# Fitting an antibody Fv to a Stenotrophomonas acyl carrier protein

The starting design is an antibody Fv whose loops rest against a largely helical face of an acyl carrier protein from Stenotrophomonas. All structures and outcomes here are computed predictions, not laboratory measurements.

Target: MKGNLRERDALSPTGFYDQYYADSGLDQEIVGELLEHVADELRLPSGKLRPGDRFSKELSPGEAHSWDSGYGVLIFELQSLARKRGIAVDRRVDSLDDYIRIMAGIY

Starting design: VH: QVQLVQSGAEVKKPGASVKVSCKASGYTFFFNTFHWVRQAPGQGLEWMGYIYANIGLAKYNEKFKGKATMTSDTSASTAYMELSSLRSDDTAVYYCARPGKFYGRSLAYWGQGTTVTVSS VL: DIVMTQSPSTLSASVGDRVTITCKASQSVGDRLAWYQQKPGKAPKLLISDADDLQSGVPSRFSGSGSGTEFTLTISSLQPDDFATYFCQQRYDRPWTFGQGTKLEIK

Folding the sequences together gives this model.
């Protein structure tokens, strides 16, 4: 998993947005903050992340650190924020793109 | 523009507690995070942790677990840090700070600092 | 914890001098390094993020360079307003540690 991330070119948050979200209608500042937040929580290089990356695969820690699940924290935050706003999350959060789009829609 | 205004200086005795506030104004970040940084007299800066004010989730520097408790107001415009069981070596200036928009979450906005003095 | 070591601890210089301050990390932090300026009785001020990104409103005489474990802050022509203490901070892995500081004094 992490080996595939090492082979990628690094994108700035602006480059990530311009390449993958320019036509999305999503706010550039919000997409960038979500990218950086996911990278920080998972302890991955943000410039190497791509929208299609899945939390169970490309974004998986790959180590036996059962209590250090950054994905669990990300999902807890999403569910807590959705509950606070009275919003039902009606699809799975499998990829980085799922996370970005669902979180941007809640806020 | 973003402004962070902290509560005033405190003088406390050993064993007491203190609660420092940090009120943000200007605009709301998506995650609305508040960092806390301490600086003992004549010393450098120490990162203490941060709180995601929107959901009240805090992450601590291990050094300050049990000493500091970070909370936030339900309005998400004010963060708090409580220091318990104060000792003389807790005397310091305590800053709140927030990251800038895009750029690596470096601490672009700082409060004026709150001086906490612990003395007999 | 990643240890950030600055050198020198104190630097004496004159107005107009070119000044270089170094920050060394105990392990690679990529480009996730910020520089701050602090004057007595004041909060720190962010100068540079992500090793070389100059913050808006910071004079162009300030520049940063480096990646991995070694970073420099350069002031190309020292001005009276630049006498202060400078700190680096890594934002690669929590806790996000600061260097011990470099005090820049007038000669």
């Amino acid at each position: 998993m992490k080996g595939n991330l090492r082979e990628r070119d690094a994108l700035s948050p602006t480059g990530f947005y311009d390449q993958y979200y320019a036509d999305s209608g999503l706010d550039q500042e919000i997409v960038g903050e979500l990218l950086e937040h996911v990278a920080d929580e998972l302890r991955l290089p943000s410039g190497k992340l791509r929208p299609g990356d899945r939390f169970s695969k490309e974004l998986s820690p790959g180590e036996a650190h059962s209590w250090d699940s950054g994905y669990g924290v990300l999902i807890f935050e999403l569910q807590s924020l959705a509950r606070k706003r009275g919003i039902a999350v009606d699809r799975r959060v499998d990829s980085l793109d799922d996370y970005i789009r669902i979180m941007a829609g809640i806020y | 523009q973003v402004q962070l205004v902290q509560s005033g200086a405190e003088v406390k005795k050993p064993g007491a507690s203190v609660k420092v506030s940090c009120k943000a104004s200007g605009y709301t970040f998506f995650f609305n995070t508040f960092h806390w940084v301490r600086q003992a007299p004549g010393q450098g800066l120490e990162w203490m942790g941060y709180i995601y004010a929107n959901i009240g989730l805090a992450k601590y520097n291990e050094k300050f677990k049990g000493k500091a408790t970070m909370t936030s107001d339900t309005s998400a415009s004010t963060a708090y840090m409580e220091l318990s069981s104060l000792r003389s070596d807790d005397t310091a200036v305590y800053y709140c700070a927030r990251p800038g928009k895009f750029y690596g979450r470096s601490l672009a906005y700082w409060g004026q600092g709150t001086t906490v003095t612990v003395s007999s | 914890d990643i240890v950030m070591t600055q050198s020198p601890s104190t630097l004496s210089a004159s107005v107009g001098d070119r000044v270089t301050i170094t920050c060394k990390a105990s392990q690679s932090v990529g480009d996730r390094l910020a520089w701050y300026q602090q004057k007595p009785g004041k909060a720190p001020k962010l100068l540079i993020s992500d090793a070389d990104d100059l913050q808006s409103g910071v004079p162009s005489r300030f520049s940063g360079s480096g990646s991995g474990t070694e970073f420099t802050l350069t002031i190309s022509s020292l001005q009276p307003d630049d006498f202060a203490t400078y700190f680096c901070q890594q934002r690669y892995d929590r806790p996000w540690t600061f260097g011990q500081g470099t005090k820049l004094e007038i000669k």

Binder residues carry HC (heavy chain) or LC (light chain), and unprefixed residues belong to the target. Numbering is sequential along each chain.

HC F30 and HC F31 cover a hydrophobic patch around L34 and M103, CDR-H2 reaches E77, and CDR-H3 lies along E29 and E36. The light chain pairs charges with E36, D40 and R43. Each mutant is compared with its parent, the best design so far.

## 1. HC F30->H and HC F102->E

HC F30 (CDR-H1) touches I30, L34, M103 and Y107, while HC F102 (CDR-H3) meets Q28 and E29. Is this mutant predicted to bind worse? No, about equally, so the parent stays. The binder shifts: HC H30 hydrogen-bonds to D27, perhaps offsetting lost packing, and HC E102 finds no lasting partner.

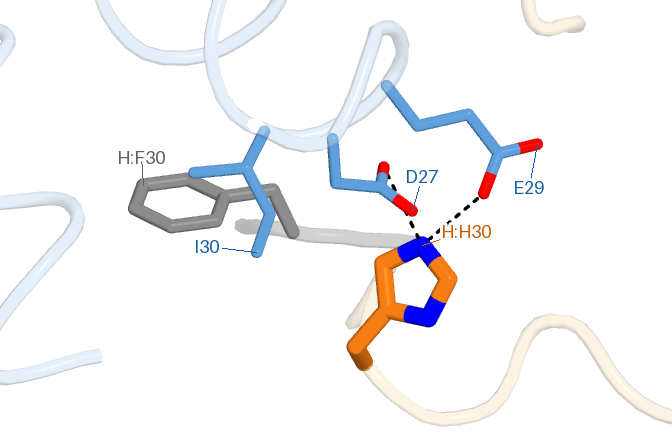
HC F30->H near D27, E29 and I30, with the old side chain gray, the new one orange and target residues blue. Throughout, dashed lines are the polar contacts of just the one model drawn; the description keeps to bonds found in a majority of the models.

## 2. HC F31->V

HC F31 (CDR-H1) nestles against E33, L34, H37 and M103. Could valine give a tighter hold? No, the predicted hold is looser. The mutant cannot be placed reliably, suggesting that valine is too small to replace the ring.

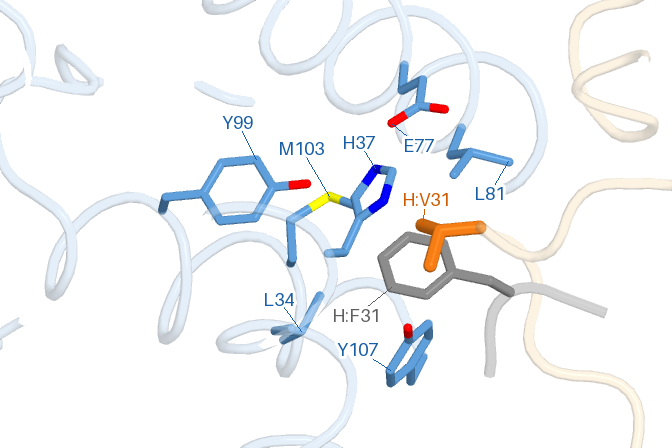
HC F31->V beside L34, H37 and M103.

## 3. HC F30->I and HC N54->D

HC F30 covers the hydrophobic patch, and HC N54 (CDR-H2) makes a backbone hydrogen bond to K84. Does this pair help or hurt? It helps predicted binding and becomes the parent. HC I30 keeps most of the packing and adds a backbone hydrogen bond to Y107, while HC D54 retains K84 and gains L81. Either replacement could be responsible.

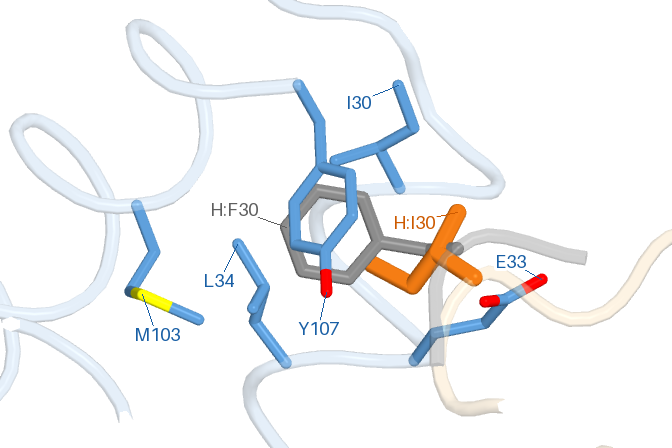
HC F30->I among target I30, E33, L34 and Y107.

## 4. HC F29->H, HC D54->I and LC R32->T

HC F29 (CDR-H1) leans on E33, and HC D54 meets L81 and K84. LC R32 (CDR-L1) bonds to D40 and the backbones of A39 and L44. Should we expect a boost in binding? No, expect a decline. In a shifted pose, HC H29 only grazes the target, HC I54 keeps just L81, and LC T32 disengages. The lost polar bonds may explain it.

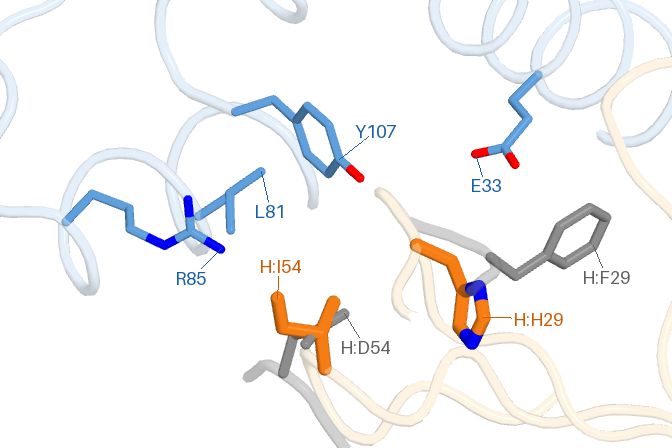
HC D54->I and HC F29->H with E33, L81, R85 and Y107.

## 5. HC I55->Y and HC K59->N

In CDR-H2, HC I55 sits against F76, E77, S80 and L81, while HC K59 brushes D68. Would these replacements compromise the hold? Yes, it is predicted to weaken. HC Y55 keeps only E77 and L81, and HC N59 has no stable contact. A ring may fit this helix less well than a branched chain.

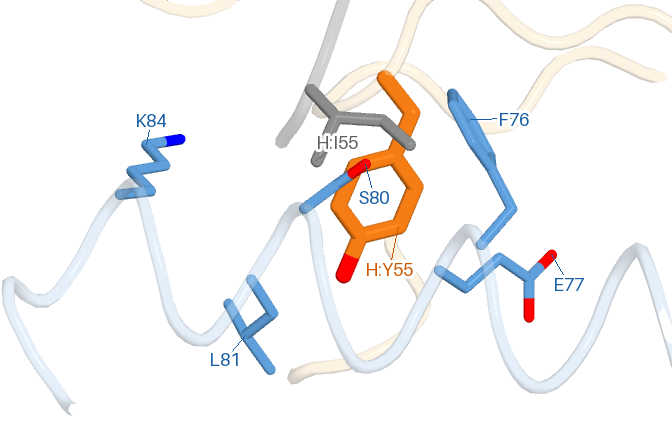
HC I55->Y against F76, E77, S80 and L81.

## 6. HC K101->Y and LC R94->N

HC K101 (CDR-H3) forms salt bridges with E29 and E33, and LC R94 (CDR-L3) bonds to the D68 backbone. True or false: this pair would boost affinity. False; predicted affinity falls sharply. No dependable pose emerges, though removing positive charges from beside an acidic surface is a plausible cause.

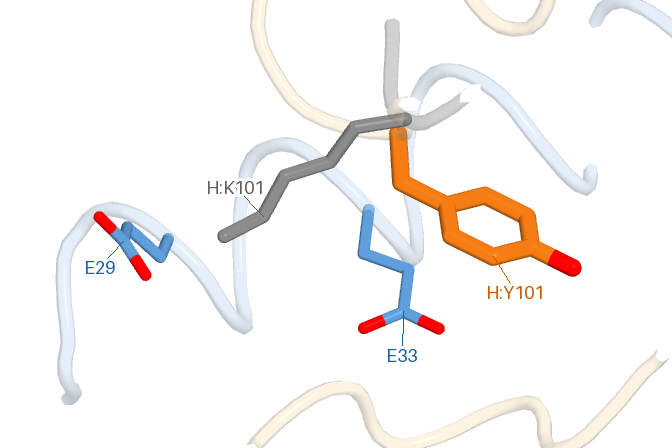
HC K101->Y near E29 and E33.

## 7. HC F29->S

HC F29 rests its ring on E33. Is the serine mutant predicted to bind worse? No, better, and it becomes the parent. HC S29 hydrogen-bonds to E33, so a small hydroxyl probably suits that carboxylate better than a nonpolar ring does.

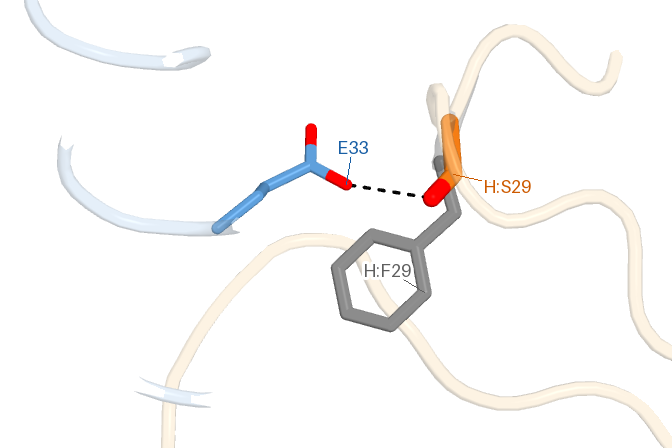
HC F29->S beside E33.

## 8. HC K101->Y, LC R32->Y and LC R94->H

These residues form salt bridges with E29, D40 and E41, respectively. Could rings tighten the hold? No, the modelled hold is far looser. LC Y32 lies against R43, while the other new residues lack steady partners. Packing apparently cannot repay the lost charge pairs.

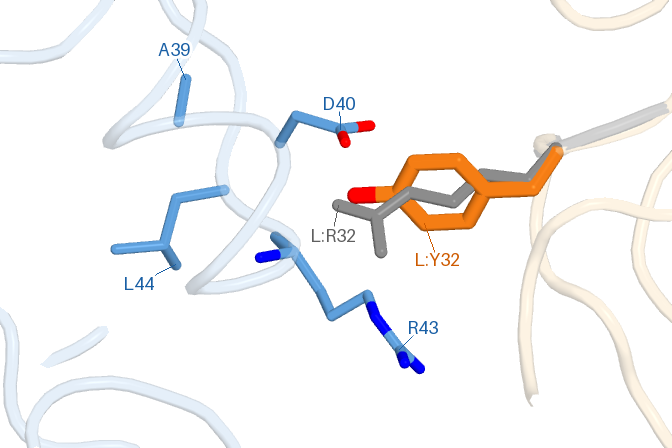
LC R32->Y with A39, D40, R43 and L44.

## 9. HC R105->H and LC R32->I

HC R105 (CDR-H3) and LC R32 both pair with D40. Does replacing them help or hurt? It hurts predicted binding badly. The pose becomes uncertain, plausibly because D40 loses these positive partners together.

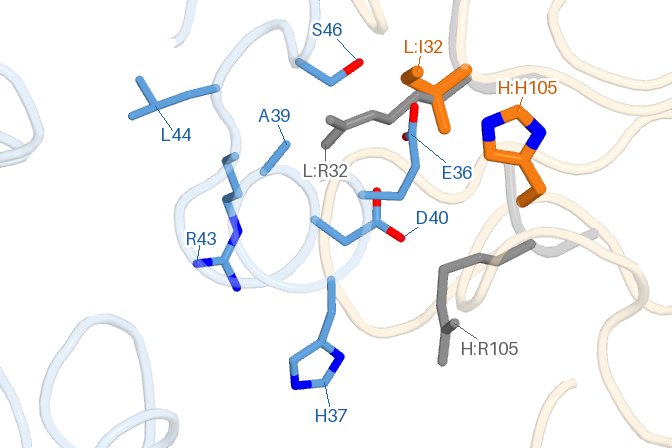
HC R105->H and LC R32->I around E36, D40 and L44.

## 10. HC F31->R, HC R105->F and LC Y92->D

HC F31 occupies the hydrophobic patch, HC R105 pairs with D40, and LC Y92 (CDR-L3) rests on R43. Should we expect stronger binding? No, expect a steep decline. With no trustworthy pose, we can only suspect mismatches: a charge facing nonpolar residues and a nonpolar ring facing an acid.

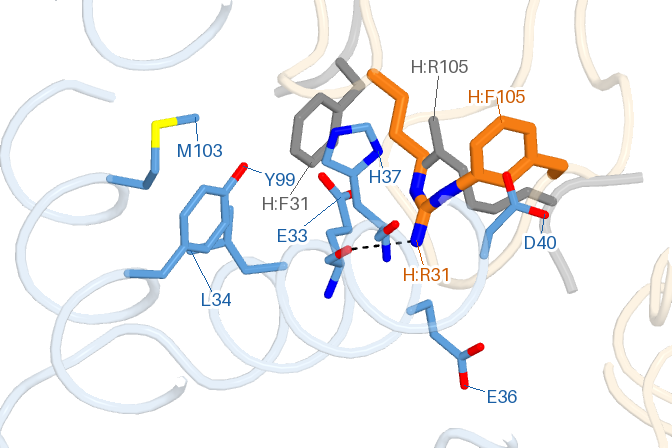
HC F31->R and HC R105->F with L34, H37, D40 and M103.

## 11. HC S29->N, HC I30->Y and HC L57->W

HC S29 bonds to E33, HC I30 sits among target I30, L34 and Y107, and HC L57 (CDR-H2) touches F76. Would larger residues compromise the hold? Yes, a weaker hold is predicted. Yet HC N29 keeps the E33 bond, HC Y30 reaches M103, and HC W57 adds V73. Despite some losses elsewhere, the contacts do not clearly explain the result.

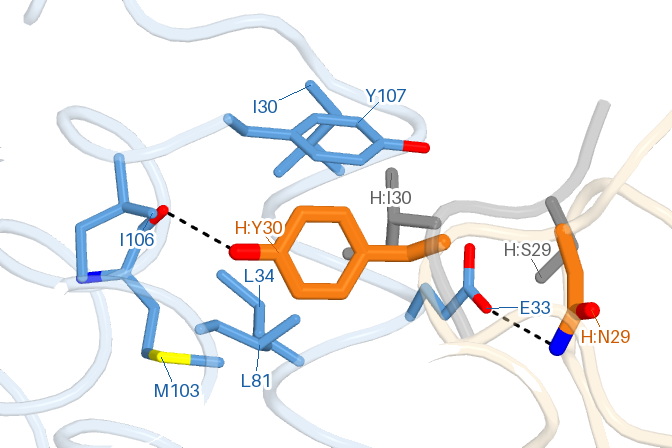
HC I30->Y and HC S29->N near E33, L34, M103 and Y107.

## 12. LC Y92->F and LC R94->Y

LC Y92 lies against R43, and LC R94 pairs with E41. True or false: these replacements would raise affinity. False; computed affinity stays about level, and the parent is kept. LC F92 still meets R43, while LC Y94 merely skims E41. The old hydroxyl and salt bridge both seem dispensable.

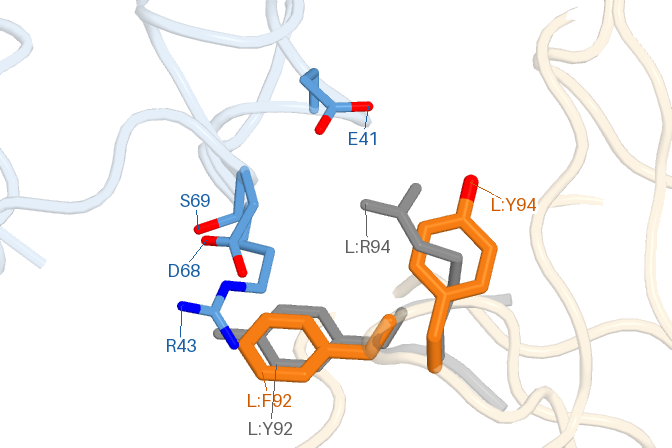
LC R94->Y and LC Y92->F near E41, R43 and D68.

## 13. HC G104->V and LC R32->I

HC G104 (CDR-H3) hardly reaches D40, whereas LC R32 grips it and the nearby backbone. Is this mutant predicted to bind worse? Yes, far worse. HC V104 grazes E36, LC I32 loses its grip, and LC Y92 leaves R43. Every mutant lacking LC R32 fares poorly, which implicates that arginine, although it is never replaced alone.

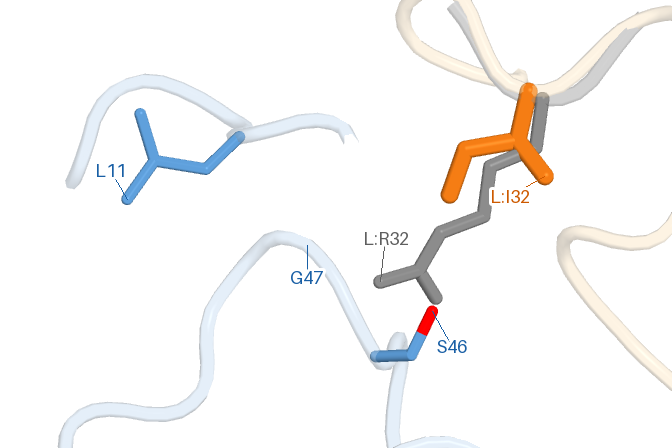
LC R32->I with L11, S46 and G47.

## 14. HC I30->R and HC I55->F

HC I30 sits on the hydrophobic patch, and HC I55 touches E77, S80 and L81. Could this pair tighten the hold? No, a much looser hold is predicted. The binder shifts, HC R30 lands near the similarly charged R85, and HC F55 loses S80. Repulsion and poorer packing probably both contribute.

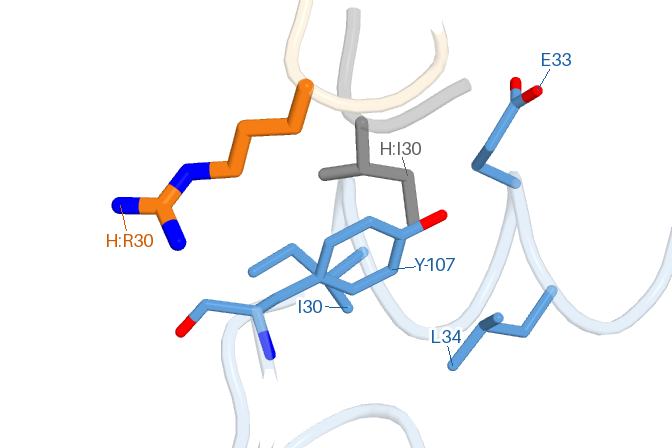
HC I30->R beside target I30, E33, L34 and Y107.

## 15. HC K101->R and LC D93->Q

HC K101 pairs with E29, and LC D93 (CDR-L3) with R43. Do these replacements help or hurt? They hurt predicted binding. HC R101 bridges both E29 and E33, but LC Q93 scarcely reaches R43, making that lost salt bridge the likelier cause.

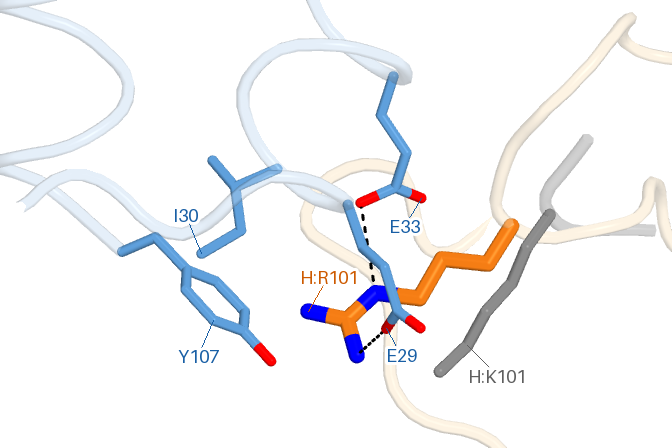
HC K101->R near E29 and E33.

## 16. HC F102->Y, LC D31->Y and LC R94->Y

HC F102 touches E29, LC D31 (CDR-L1) has no regular partner, and LC R94 pairs with E41. Should we expect tyrosines to boost binding? Yes, a boost is predicted, and this becomes the parent. HC Y102 adds P13 and G32, while LC Y31 rests on P45 and hydrogen-bonds to the S46 backbone. LC Y94 sits free, and HC D54 now pairs with R85. The broader footprint may explain the shared gain.

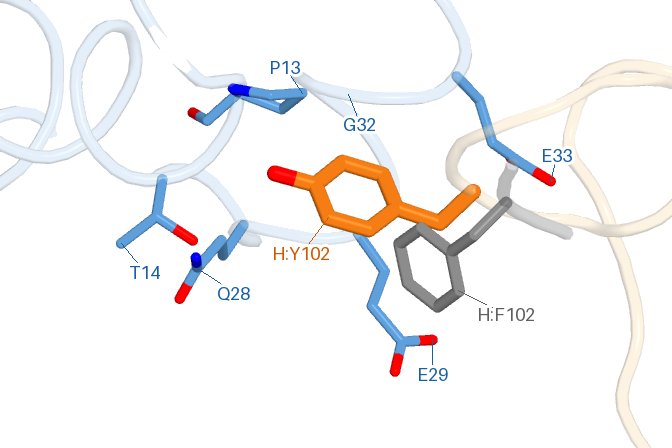
HC F102->Y among P13, E29 and G32.

## 17. LC Y31->F and LC Y94->W

LC Y31 engages P45 and S46, while LC Y94 is unengaged. Would this pair compromise the hold? Yes, the modelled hold weakens. LC F31 meets L44 and P45 but lacks the hydroxyl to bond with S46, a likely cost. LC W94 only brushes R43, and the R85 salt bridge disappears.

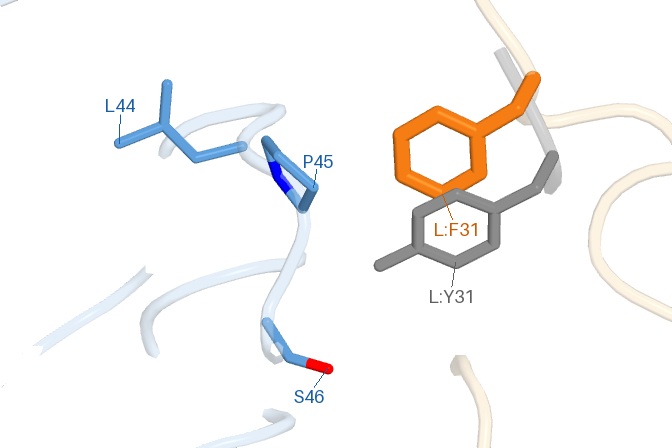
LC Y31->F beside L44, P45 and S46.

## 18. HC Y52->F and HC G104->N

HC Y52 (CDR-H2) leans on E77, and HC G104 has no lasting contact. True or false: this pair would boost affinity. True; predicted affinity rises, and both replacements are kept. HC F52 still meets E77, and HC N104 remains free. The effect may be indirect, through CDR-H3: HC Y103 gains G32 and HC R105 gains H37 and D40, although HC K101 releases E29 and E33.

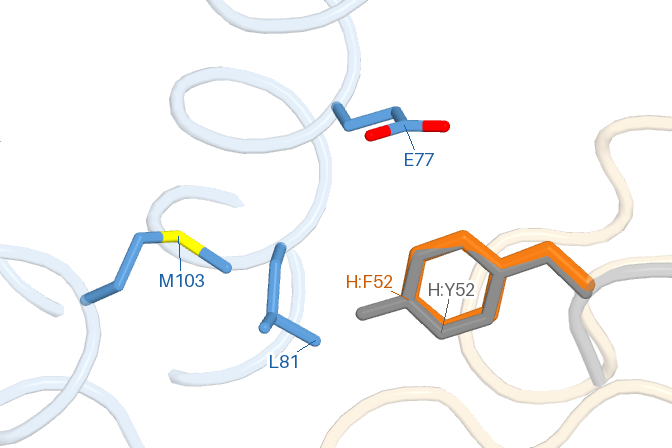
HC Y52->F with E77, L81 and M103.

## The resulting design

Mutant 18 is the best overall and is predicted to bind far better than the start. It carries HC F29->S, HC F30->I, HC Y52->F, HC N54->D, HC F102->Y, HC G104->N, LC D31->Y and LC R94->Y.

Final design: VH: QVQLVQSGAEVKKPGASVKVSCKASGYTSIFNTFHWVRQAPGQGLEWMGYIFADIGLAKYNEKFKGKATMTSDTSASTAYMELSSLRSDDTAVYYCARPGKYYNRSLAYWGQGTTVTVSS VL: DIVMTQSPSTLSASVGDRVTITCKASQSVGYRLAWYQQKPGKAPKLLISDADDLQSGVPSRFSGSGSGTEFTLTISSLQPDDFATYFCQQRYDYPWTFGQGTKLEIK

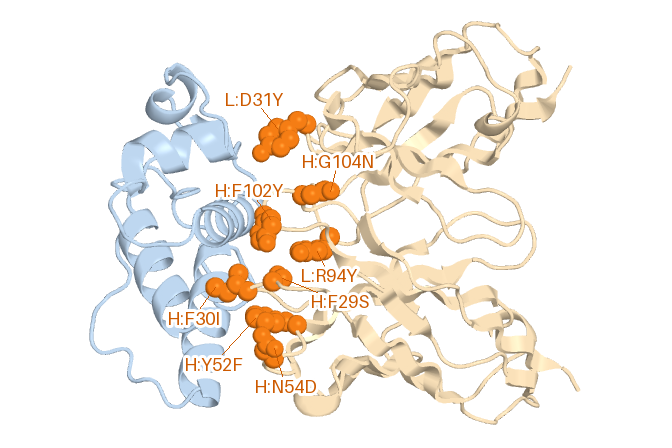
The final complex, with the target pale blue, the binder pale orange and side chains that differ from the start as orange spheres.

## What this target wants

The predictions favor well-fitted nonpolar side chains on the helices: isoleucine at HC 30 and phenylalanine at HC 31 around L34, and isoleucine at HC 55 against L81. Around them, they favor hydroxyls with partners, namely serine at HC 29 for E33 and tyrosine at LC 31 for the S46 backbone. Tyrosines at HC 102 and HC 103 cover the region around E29.

They also favor matched charges: arginines at HC 105, LC 32 and LC 91 around D40, and aspartates at LC 93 for R43 and HC 54 for R85. LC 94 appears able to do without its charge.

The predictions argue against shrinking HC F31, putting arginine on the hydrophobic patch, placing rings at HC 55 or HC 101, and stripping D40 or R43 of their partners. Only HC 29 and HC 31 are tested alone, so the other preferences are less certain.